The binder covers a patch of cystatin A where a phenylalanine- and methionine-bearing stretch near the N-terminus meets a valine-rich loop and the face of a beta sheet. Much of this surface is hydrophobic, with charged and polar groups scattered through it.

The target's sequence is: MVLGNNFSGRPSSEPLHISKKFPATMMTGGLSDPKPATAEVQHLADQVKPQLESRENKTYQTFTAIIYRTQVVAGTNYFIKVQISDEYIHLKIFQALPHENQHPSLTGYQTGKTRDDPLVYF

The starting design, a helical minibinder of 94 residues, is: DIIRRALRVFNRFFYEFLREVREVDPEAAENIEEMYEELERQAPDDLALLMYFIEQLLKFLSKDPEFRRIARRYRRLWRKYRRYFLRVIRRAFQ

Predicted structure:
Amino acid sequence: MVLGNNFSGRPSSEPLHISKKFPATMMTGGLSDPKPATAEVQHLADQVKPQLESRENKTYQTFTAIIYRTQVVAGTNYFIKVQISDEYIHLKIFQALPHENQHPSLTGYQTGKTRDDPLVYF
Amino acid sequence: DIIRRALRVFNRFFYEFLREVREVDPEAAENIEEMYEELERQAPDDLALLMYFIEQLLKFLSKDPEFRRIARRYRRLWRKYRRYFLRVIRRAFQ
């Protein structure tokens, strides 16, 4: 028979309690399900288009948002599939909280994507 | 690179905070450290995600009587770090 497991004031049981009680969103939310792009998402893509064009040293005549996913961070990460031709680019865009009045930032991108390549975390 | 430098600044802030938690409750500190290490494995170099993690962690701990004082102090300190990290994110590609 094990003694001692019912004593009040035991110092050590809280650590498992803390880790099990942390909300899943504390690490981060997972990516949302993919959703069709909206006018708002197209606008977001257009705001970072100059940053992408500068990095790639290209001008994109077609720049159509197709599908997006979101992730809660210290604002919102947007992952957007953009069509530039029969080829696609995946964008990662950070937008800070509304009261911070920050323009969206292009924080990553992947070129050479196909229509069927899934949006995944990067 | 400005992202790598910012990641080192975050790491310093985190481990300074963690050291104070460890003085109060070593097992809680170990669990928190494991969460951070898992986050780094899943999403290396994602500064906005690390910012979210520490903000949620400090908010959560500020409601716990055992950690409230430490958590509230580090939430106040965090304000200038948040401004710095937002500037880094804005400039990372420009």

All structures and binding outcomes here are computed, and none has been tested by experiment. Each variant adds mutations to the best binder so far, the incumbent, and is compared with it.

We begin with p.Asp46Asn + p.Phe60Asp. The binder's Asp46, in a loop, forms a salt bridge with target Lys92 and a hydrogen bond with Tyr121, while its Phe60, on helix 3, rests against target Ile18, Lys21, Phe22 and Met26. The variant is a far poorer predicted binder, with no reliable bound structure. Removing a charge pair and putting a carboxylate in a greasy patch could each be costly.

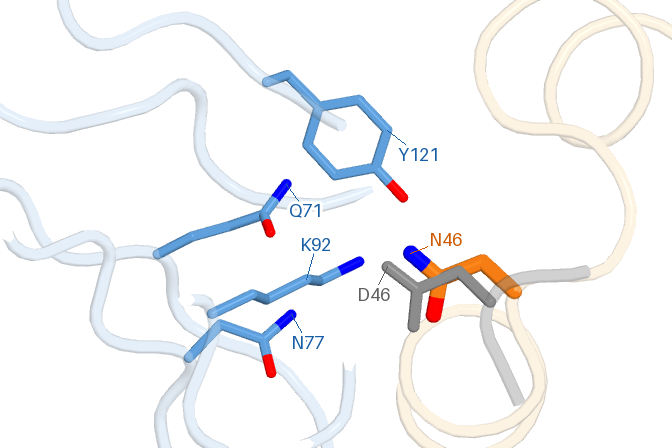
Here p.Asp46Asn is overlaid on the incumbent's pose, with the old side chain gray, the new one orange, and target Gln71, Asn77, Lys92 and Tyr121 blue. In every panel, a dashed line is a polar contact in that particular model; the text follows the consensus of the predictions, so the two can differ.

Next comes p.Ala48Met + p.Tyr52Ile + p.Phe93Tyr. On helix 3, binder Ala48 touches target Val73 and Phe94 and shares a backbone hydrogen bond with Ala74, and binder Tyr52 meets target Met26, Thr28, Val72 and Val73. On helix 4, binder Phe93 covers target Arg55 and Leu106 through Gly108. The set is predicted to be very harmful, and its placement is uncertain. Methionine may be too large where the two backbones meet.

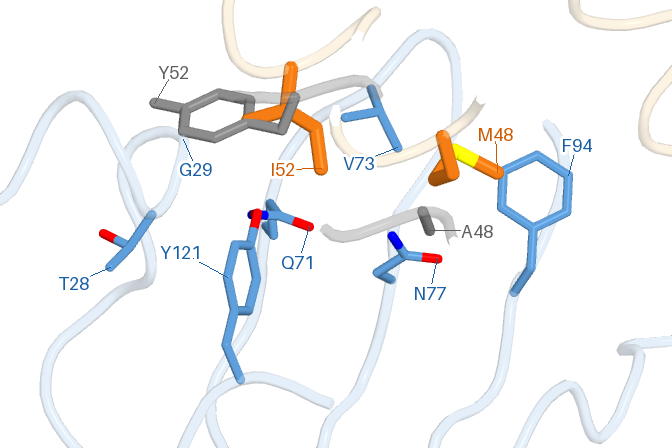
The mutations p.Tyr52Ile + p.Ala48Met appear with target Thr28, Val73 and Phe94.

In p.Ile32Leu + p.Phe93Arg, the same phenylalanine changes along with a helix 2 isoleucine that touches target Phe22. By the model, this variant is far less likely to bind. No dependable pose emerges, but charged arginine may be a poor substitute for a ring lying on target Leu106.

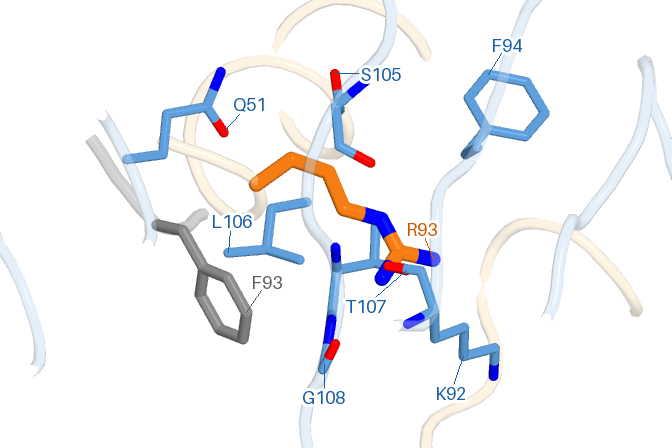
On the incumbent's pose, p.Phe93Arg is drawn with target Leu106, Thr107 and Gly108.

The pair p.Ala48Asn + p.Tyr52Thr revisits two binder residues that contact target Val73. It is predicted to be strongly deleterious, and the model cannot place it confidently. Asparagine plausibly crowds the backbone contact and brings a polar amide into hydrophobic surroundings.

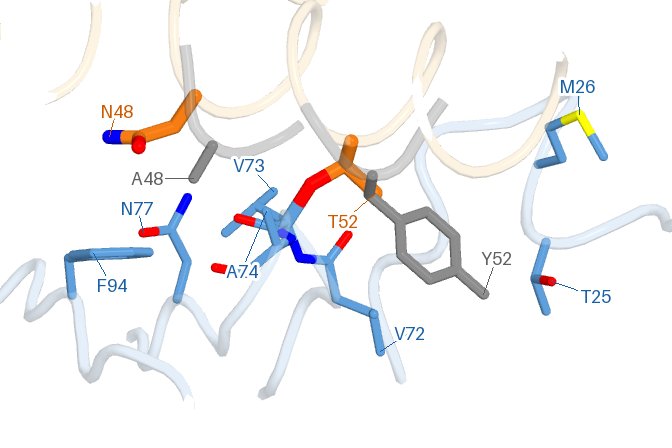
Target Met26, Val73, Ala74 and Phe94 accompany p.Tyr52Thr + p.Ala48Asn.

With p.Asp46Phe + p.Leu57Val + p.Phe60Tyr, the partner of target Lys92 changes, as do two helix 3 residues leaning on target Phe22. The result is a much poorer predicted binder without a trustworthy pose. Phenylalanine cannot form the salt bridge, and the other changes may disturb hydrophobic packing.

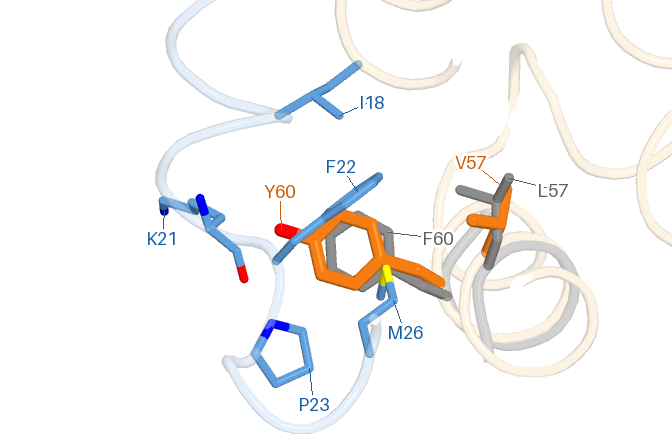
Superimposed on the incumbent's pose, p.Phe60Tyr + p.Leu57Val are shown with target Ile18, Phe22 and Met26.

Now take p.Leu49Tyr + p.Phe53Tyr + p.Arg82Ile. Binder Leu49 touches target Thr28 and Val73, and binder Phe53 touches target Met27. From helix 4, binder Arg82 forms a salt bridge to target Glu100 and a hydrogen bond to the Ala74 backbone. The combination is predicted to be harmful. Both tyrosines keep the old contacts, and Tyr49 adds a bond to the backbone of target Gly29, but the isoleucine finds no lasting partner. Losing the arginine's interactions probably outweighs the gain.

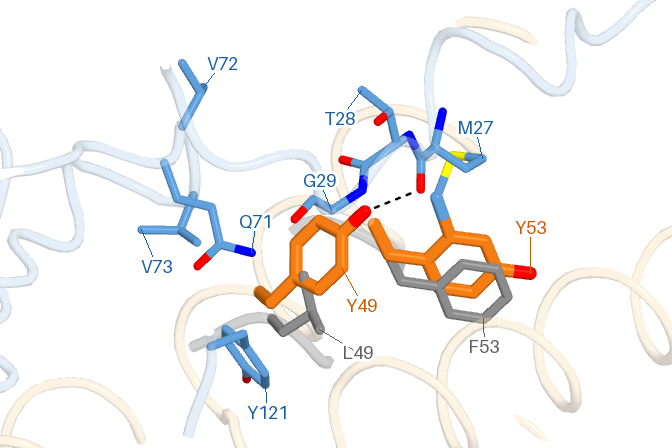
This view shows p.Leu49Tyr + p.Phe53Tyr with target Met27, Thr28, Gly29 and Val73.

In p.Asp25Gly + p.Gln56Ser + p.Leu86Lys, the loop aspartate has no regular target contact, the helix 3 glutamine grazes target Met26, and the helix 4 leucine sits on target Phe94. The model finds binding far less likely and offers no convincing complex. A charge against that aromatic ring is the likeliest problem.

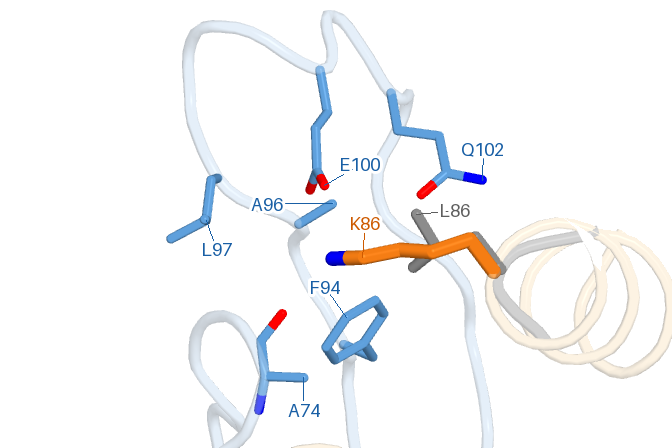
Laid onto the incumbent's pose, p.Leu86Lys appears with target Phe94, Ala96 and Glu100.

The variant p.Ala28Leu + p.Met35Phe alters helix 2, where the alanine brushes target Ile18 and the methionine lies against target Phe22 and Met27. It is a better predicted binder and becomes the incumbent. Binder Leu28 reaches target Lys20 and Lys21, while binder Phe35 keeps the methionine's partners and adds target Ala24. Binder Asn31 and Tyr52 also gain hydrogen bonds to the target backbone. Larger hydrophobic side chains seem to fill space along the N-terminal stretch, though neither can be credited alone.

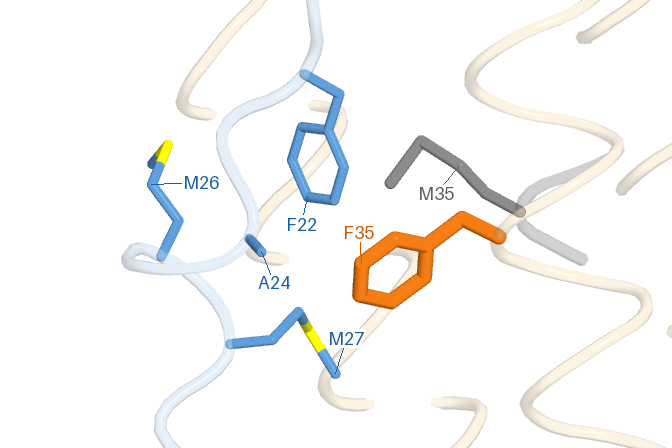
Target Phe22, Ala24, Met26 and Met27 are drawn with p.Met35Phe.

On this background comes p.Tyr52Trp + p.Asp64Ala + p.Leu86Gly. The tyrosine now hydrogen-bonds to target Met26 and Thr28, the loop aspartate pairs with target Lys20, and the leucine contacts target Phe94 and Glu100. The change is predicted to be highly deleterious, leaving the pose unresolved. Two mutations strip away contacting side chains, so tryptophan need not be the cause.

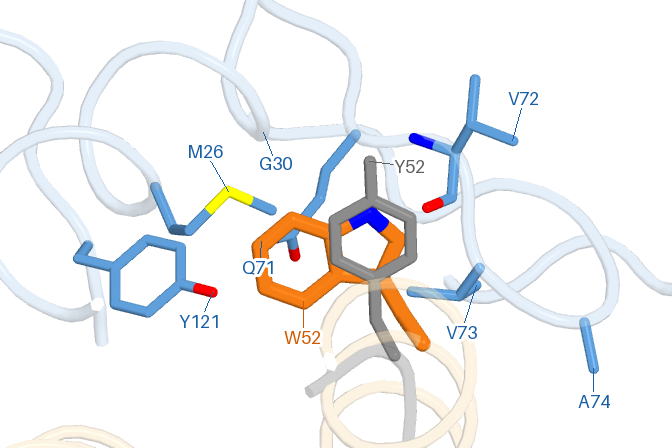
The mutation p.Tyr52Trp is shown with target Met26, Val72, Val73 and Ala74.

Consider p.Glu27Asp + p.Leu49Ala + p.Gln56Lys. The helix 2 glutamate hydrogen-bonds to target His17, the leucine touches target Val73, and the glutamine bonds to the backbone of target Met26. This is a far poorer predicted binder. All three replacements make only glancing contact, and binder Tyr52 loses both hydrogen bonds. The shortened side chains may no longer reach their partners.

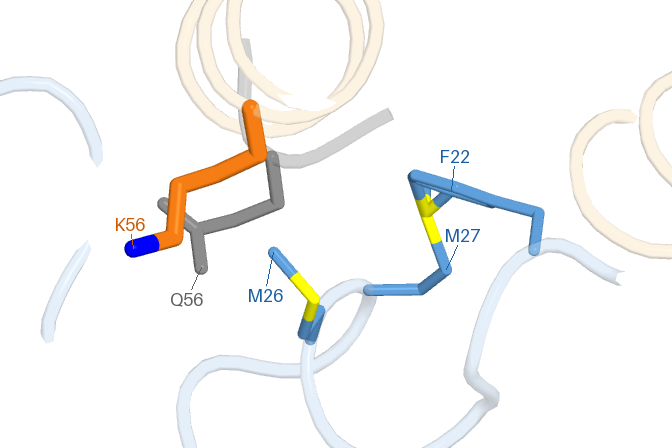
Target Phe22, Met26 and Met27 appear alongside p.Gln56Lys.

In p.Glu23Arg + p.Tyr52Gly + p.Gln56Lys, the helix 1 glutamate has no steady partner, whereas the tyrosine and glutamine both bond to the backbone of target Met26 and touch Met27. The trio is predicted to be beneficial and is carried forward. The arginine stays free of the target, the glycine only skims it, and the lysine lies against target Met27. Elsewhere, binder Leu28 and Ile32 gain contact with target Phe22 and binder Asp25 bonds to the backbone of target Lys20, while binder Asn31 loses contacts. Removing the ring may let the binder settle differently, although the local contacts do not explain the improvement. Evidently Tyr52 is dispensable here, and Lys56 is not always harmful in the model.

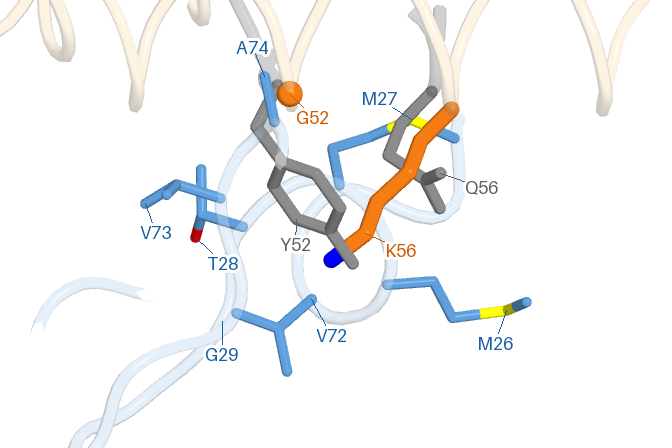
The pair p.Tyr52Gly + p.Gln56Lys is pictured with target Met26, Met27, Val73 and Ala74.

The variant p.Glu27Asp + p.Leu49Phe + p.Asp64Leu replaces partners of target His17, Val73 and Lys20, respectively. By the model, it is much less likely to bind. The phenylalanine spreads over target Thr28, Gln71 and Val73, but the His17 bond and Lys20 salt bridge vanish, as do hydrogen bonds from binder Asp25. Extra packing apparently fails to repay these polar losses.

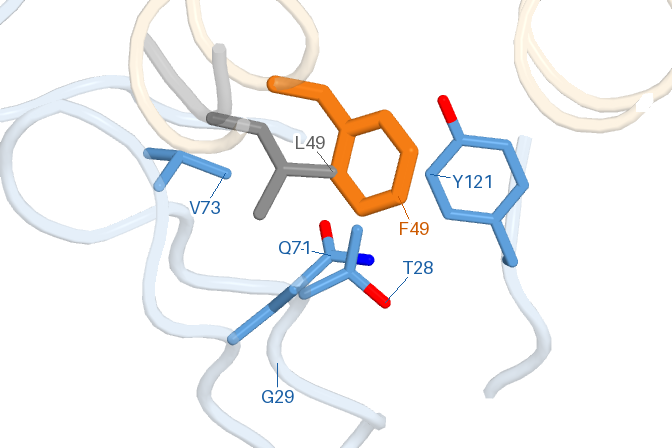
Here p.Leu49Phe is seen with target Thr28, Gln71 and Val73.

Next, p.Glu27Arg + p.Phe60Val + p.Arg82Val changes the partner of target His17, the ring now resting on target Pro23 and Met27, and the link to target Ala74 and Glu100. It is predicted to be very harmful and yields no credible pose. Valine probably cannot supply either the ring's coverage or the arginine's polar reach.

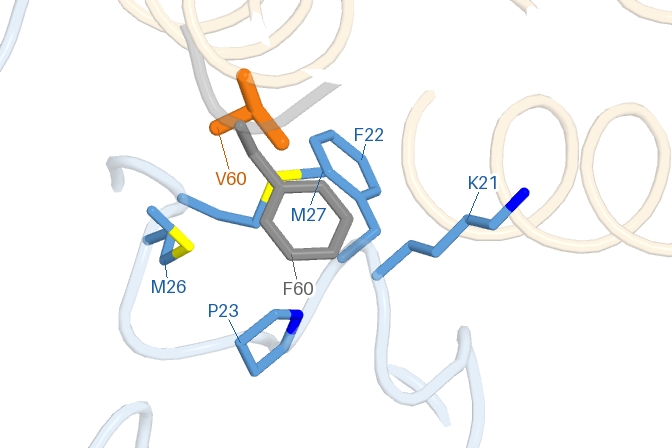
Target Phe22, Pro23 and Met27 are displayed with p.Phe60Val.

In p.Ala43Gln + p.Leu49Val + p.Phe93Tyr, the loop alanine touches target Tyr121, the leucine target Val73, and the phenylalanine target Leu106 and Thr107. The set is predicted to be helpful and gives a new incumbent. All those contacts persist. Binder Gln43 adds a hydrogen bond to target Gln71, and the backbone of binder Tyr93 bonds to target Arg55, although binder Asp46 loses a bond to target Asn77. The new bonds may explain the gain. Tolerance of Tyr93 also suggests that its companion mutations caused the earlier loss.

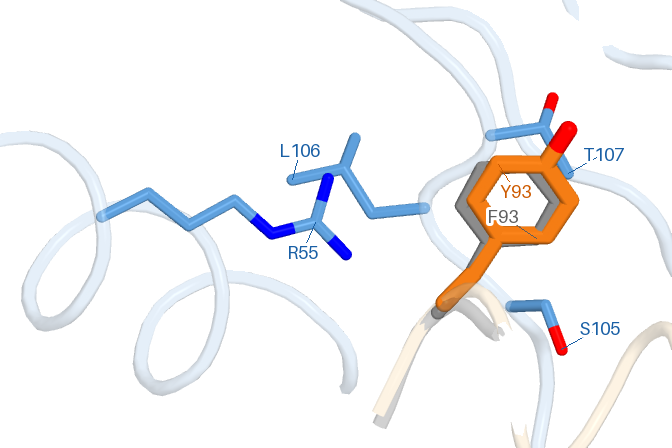
The mutation p.Phe93Tyr appears with target Arg55, Ser105, Leu106 and Thr107.

With p.Ala48Met + p.Glu55Lys + p.Glu66Asp, the alanine tucked against target Val73, Ala74 and Phe94 changes again. Binder Glu55 only brushes target Ala74, and binder Glu66 has no consistent contact. The variant is a far poorer predicted binder that cannot be placed reliably. Because the glutamates are peripheral, crowding by methionine is the simplest explanation.

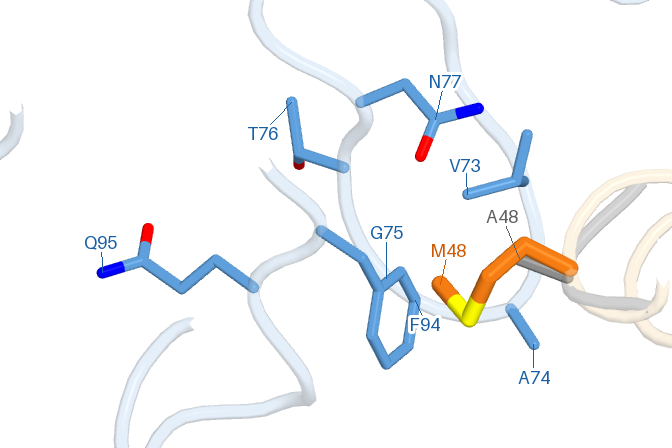
Overlaid on the incumbent's pose, p.Ala48Met is drawn with target Val73, Ala74 and Phe94.

The combination p.Gln42Met + p.Asp46Ile + p.Ala48Phe replaces a helix 2 glutamine grazing target Tyr121, the aspartate bonded to target Lys92 and Tyr121, and that same alanine. It is predicted to be severely deleterious, with no settled pose. A lost salt bridge and a bulky ring at the backbone contact could both contribute.

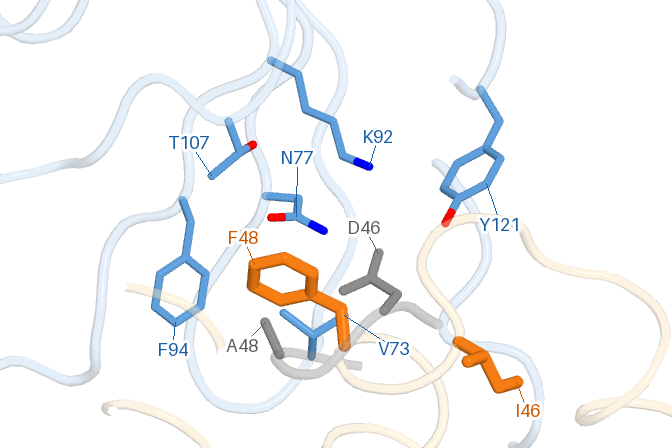
Target Val73, Lys92, Phe94 and Tyr121 are shown with p.Ala48Phe + p.Asp46Ile.

The best design overall, a far better predicted binder than the start, carries p.Glu23Arg + p.Ala28Leu + p.Met35Phe + p.Ala43Gln + p.Leu49Val + p.Tyr52Gly + p.Gln56Lys + p.Phe93Tyr. Its interface is modelled with confidence.

Its sequence is: DIIRRALRVFNRFFYEFLREVRRVDPELAENIEEFYEELERQQPDDLAVLMGFIEKLLKFLSKDPEFRRIARRYRRLWRKYRRYFLRVIRRAYQ

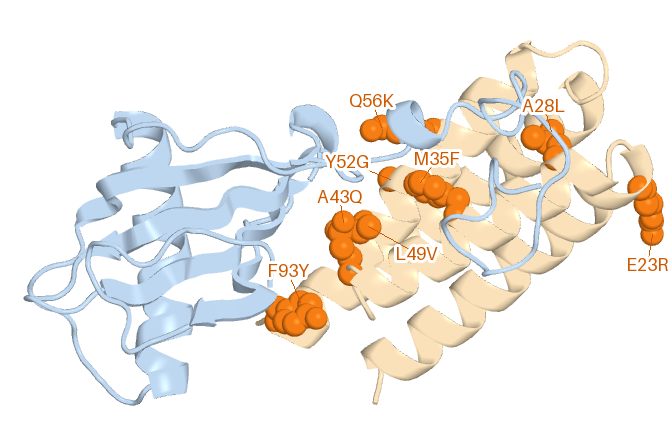
The whole final complex shows the target in pale blue, the binder in pale orange, and side chains that differ from the start as orange spheres.

So what does this target want? Mutations always came in groups, so single-position preferences are inferences. The predictions favor generous hydrophobic cover of target Phe22 through Met27, supplied by binder Leu28, Ile32, Phe35, Phe53, Leu57 and Phe60. Around target Val73 and Ala74 they favor restraint: alanine at binder position 48, a medium aliphatic residue at 49, and no need for a ring at 52. On the sheet, they favor binder Leu86 and Ile89 against target Phe94, and an aromatic residue at binder position 93 over target Leu106.

The favored polar anchors are binder Asp46, paired with target Lys92 and Tyr121, and binder Arg82, paired with target Ala74 and Glu100, supported by binder Gln43 at target Gln71. The predictions argue against removing either salt bridge, enlarging the binder's Ala48, replacing its Glu27 or Asp64, or putting charges at its positions 60, 86 and 93.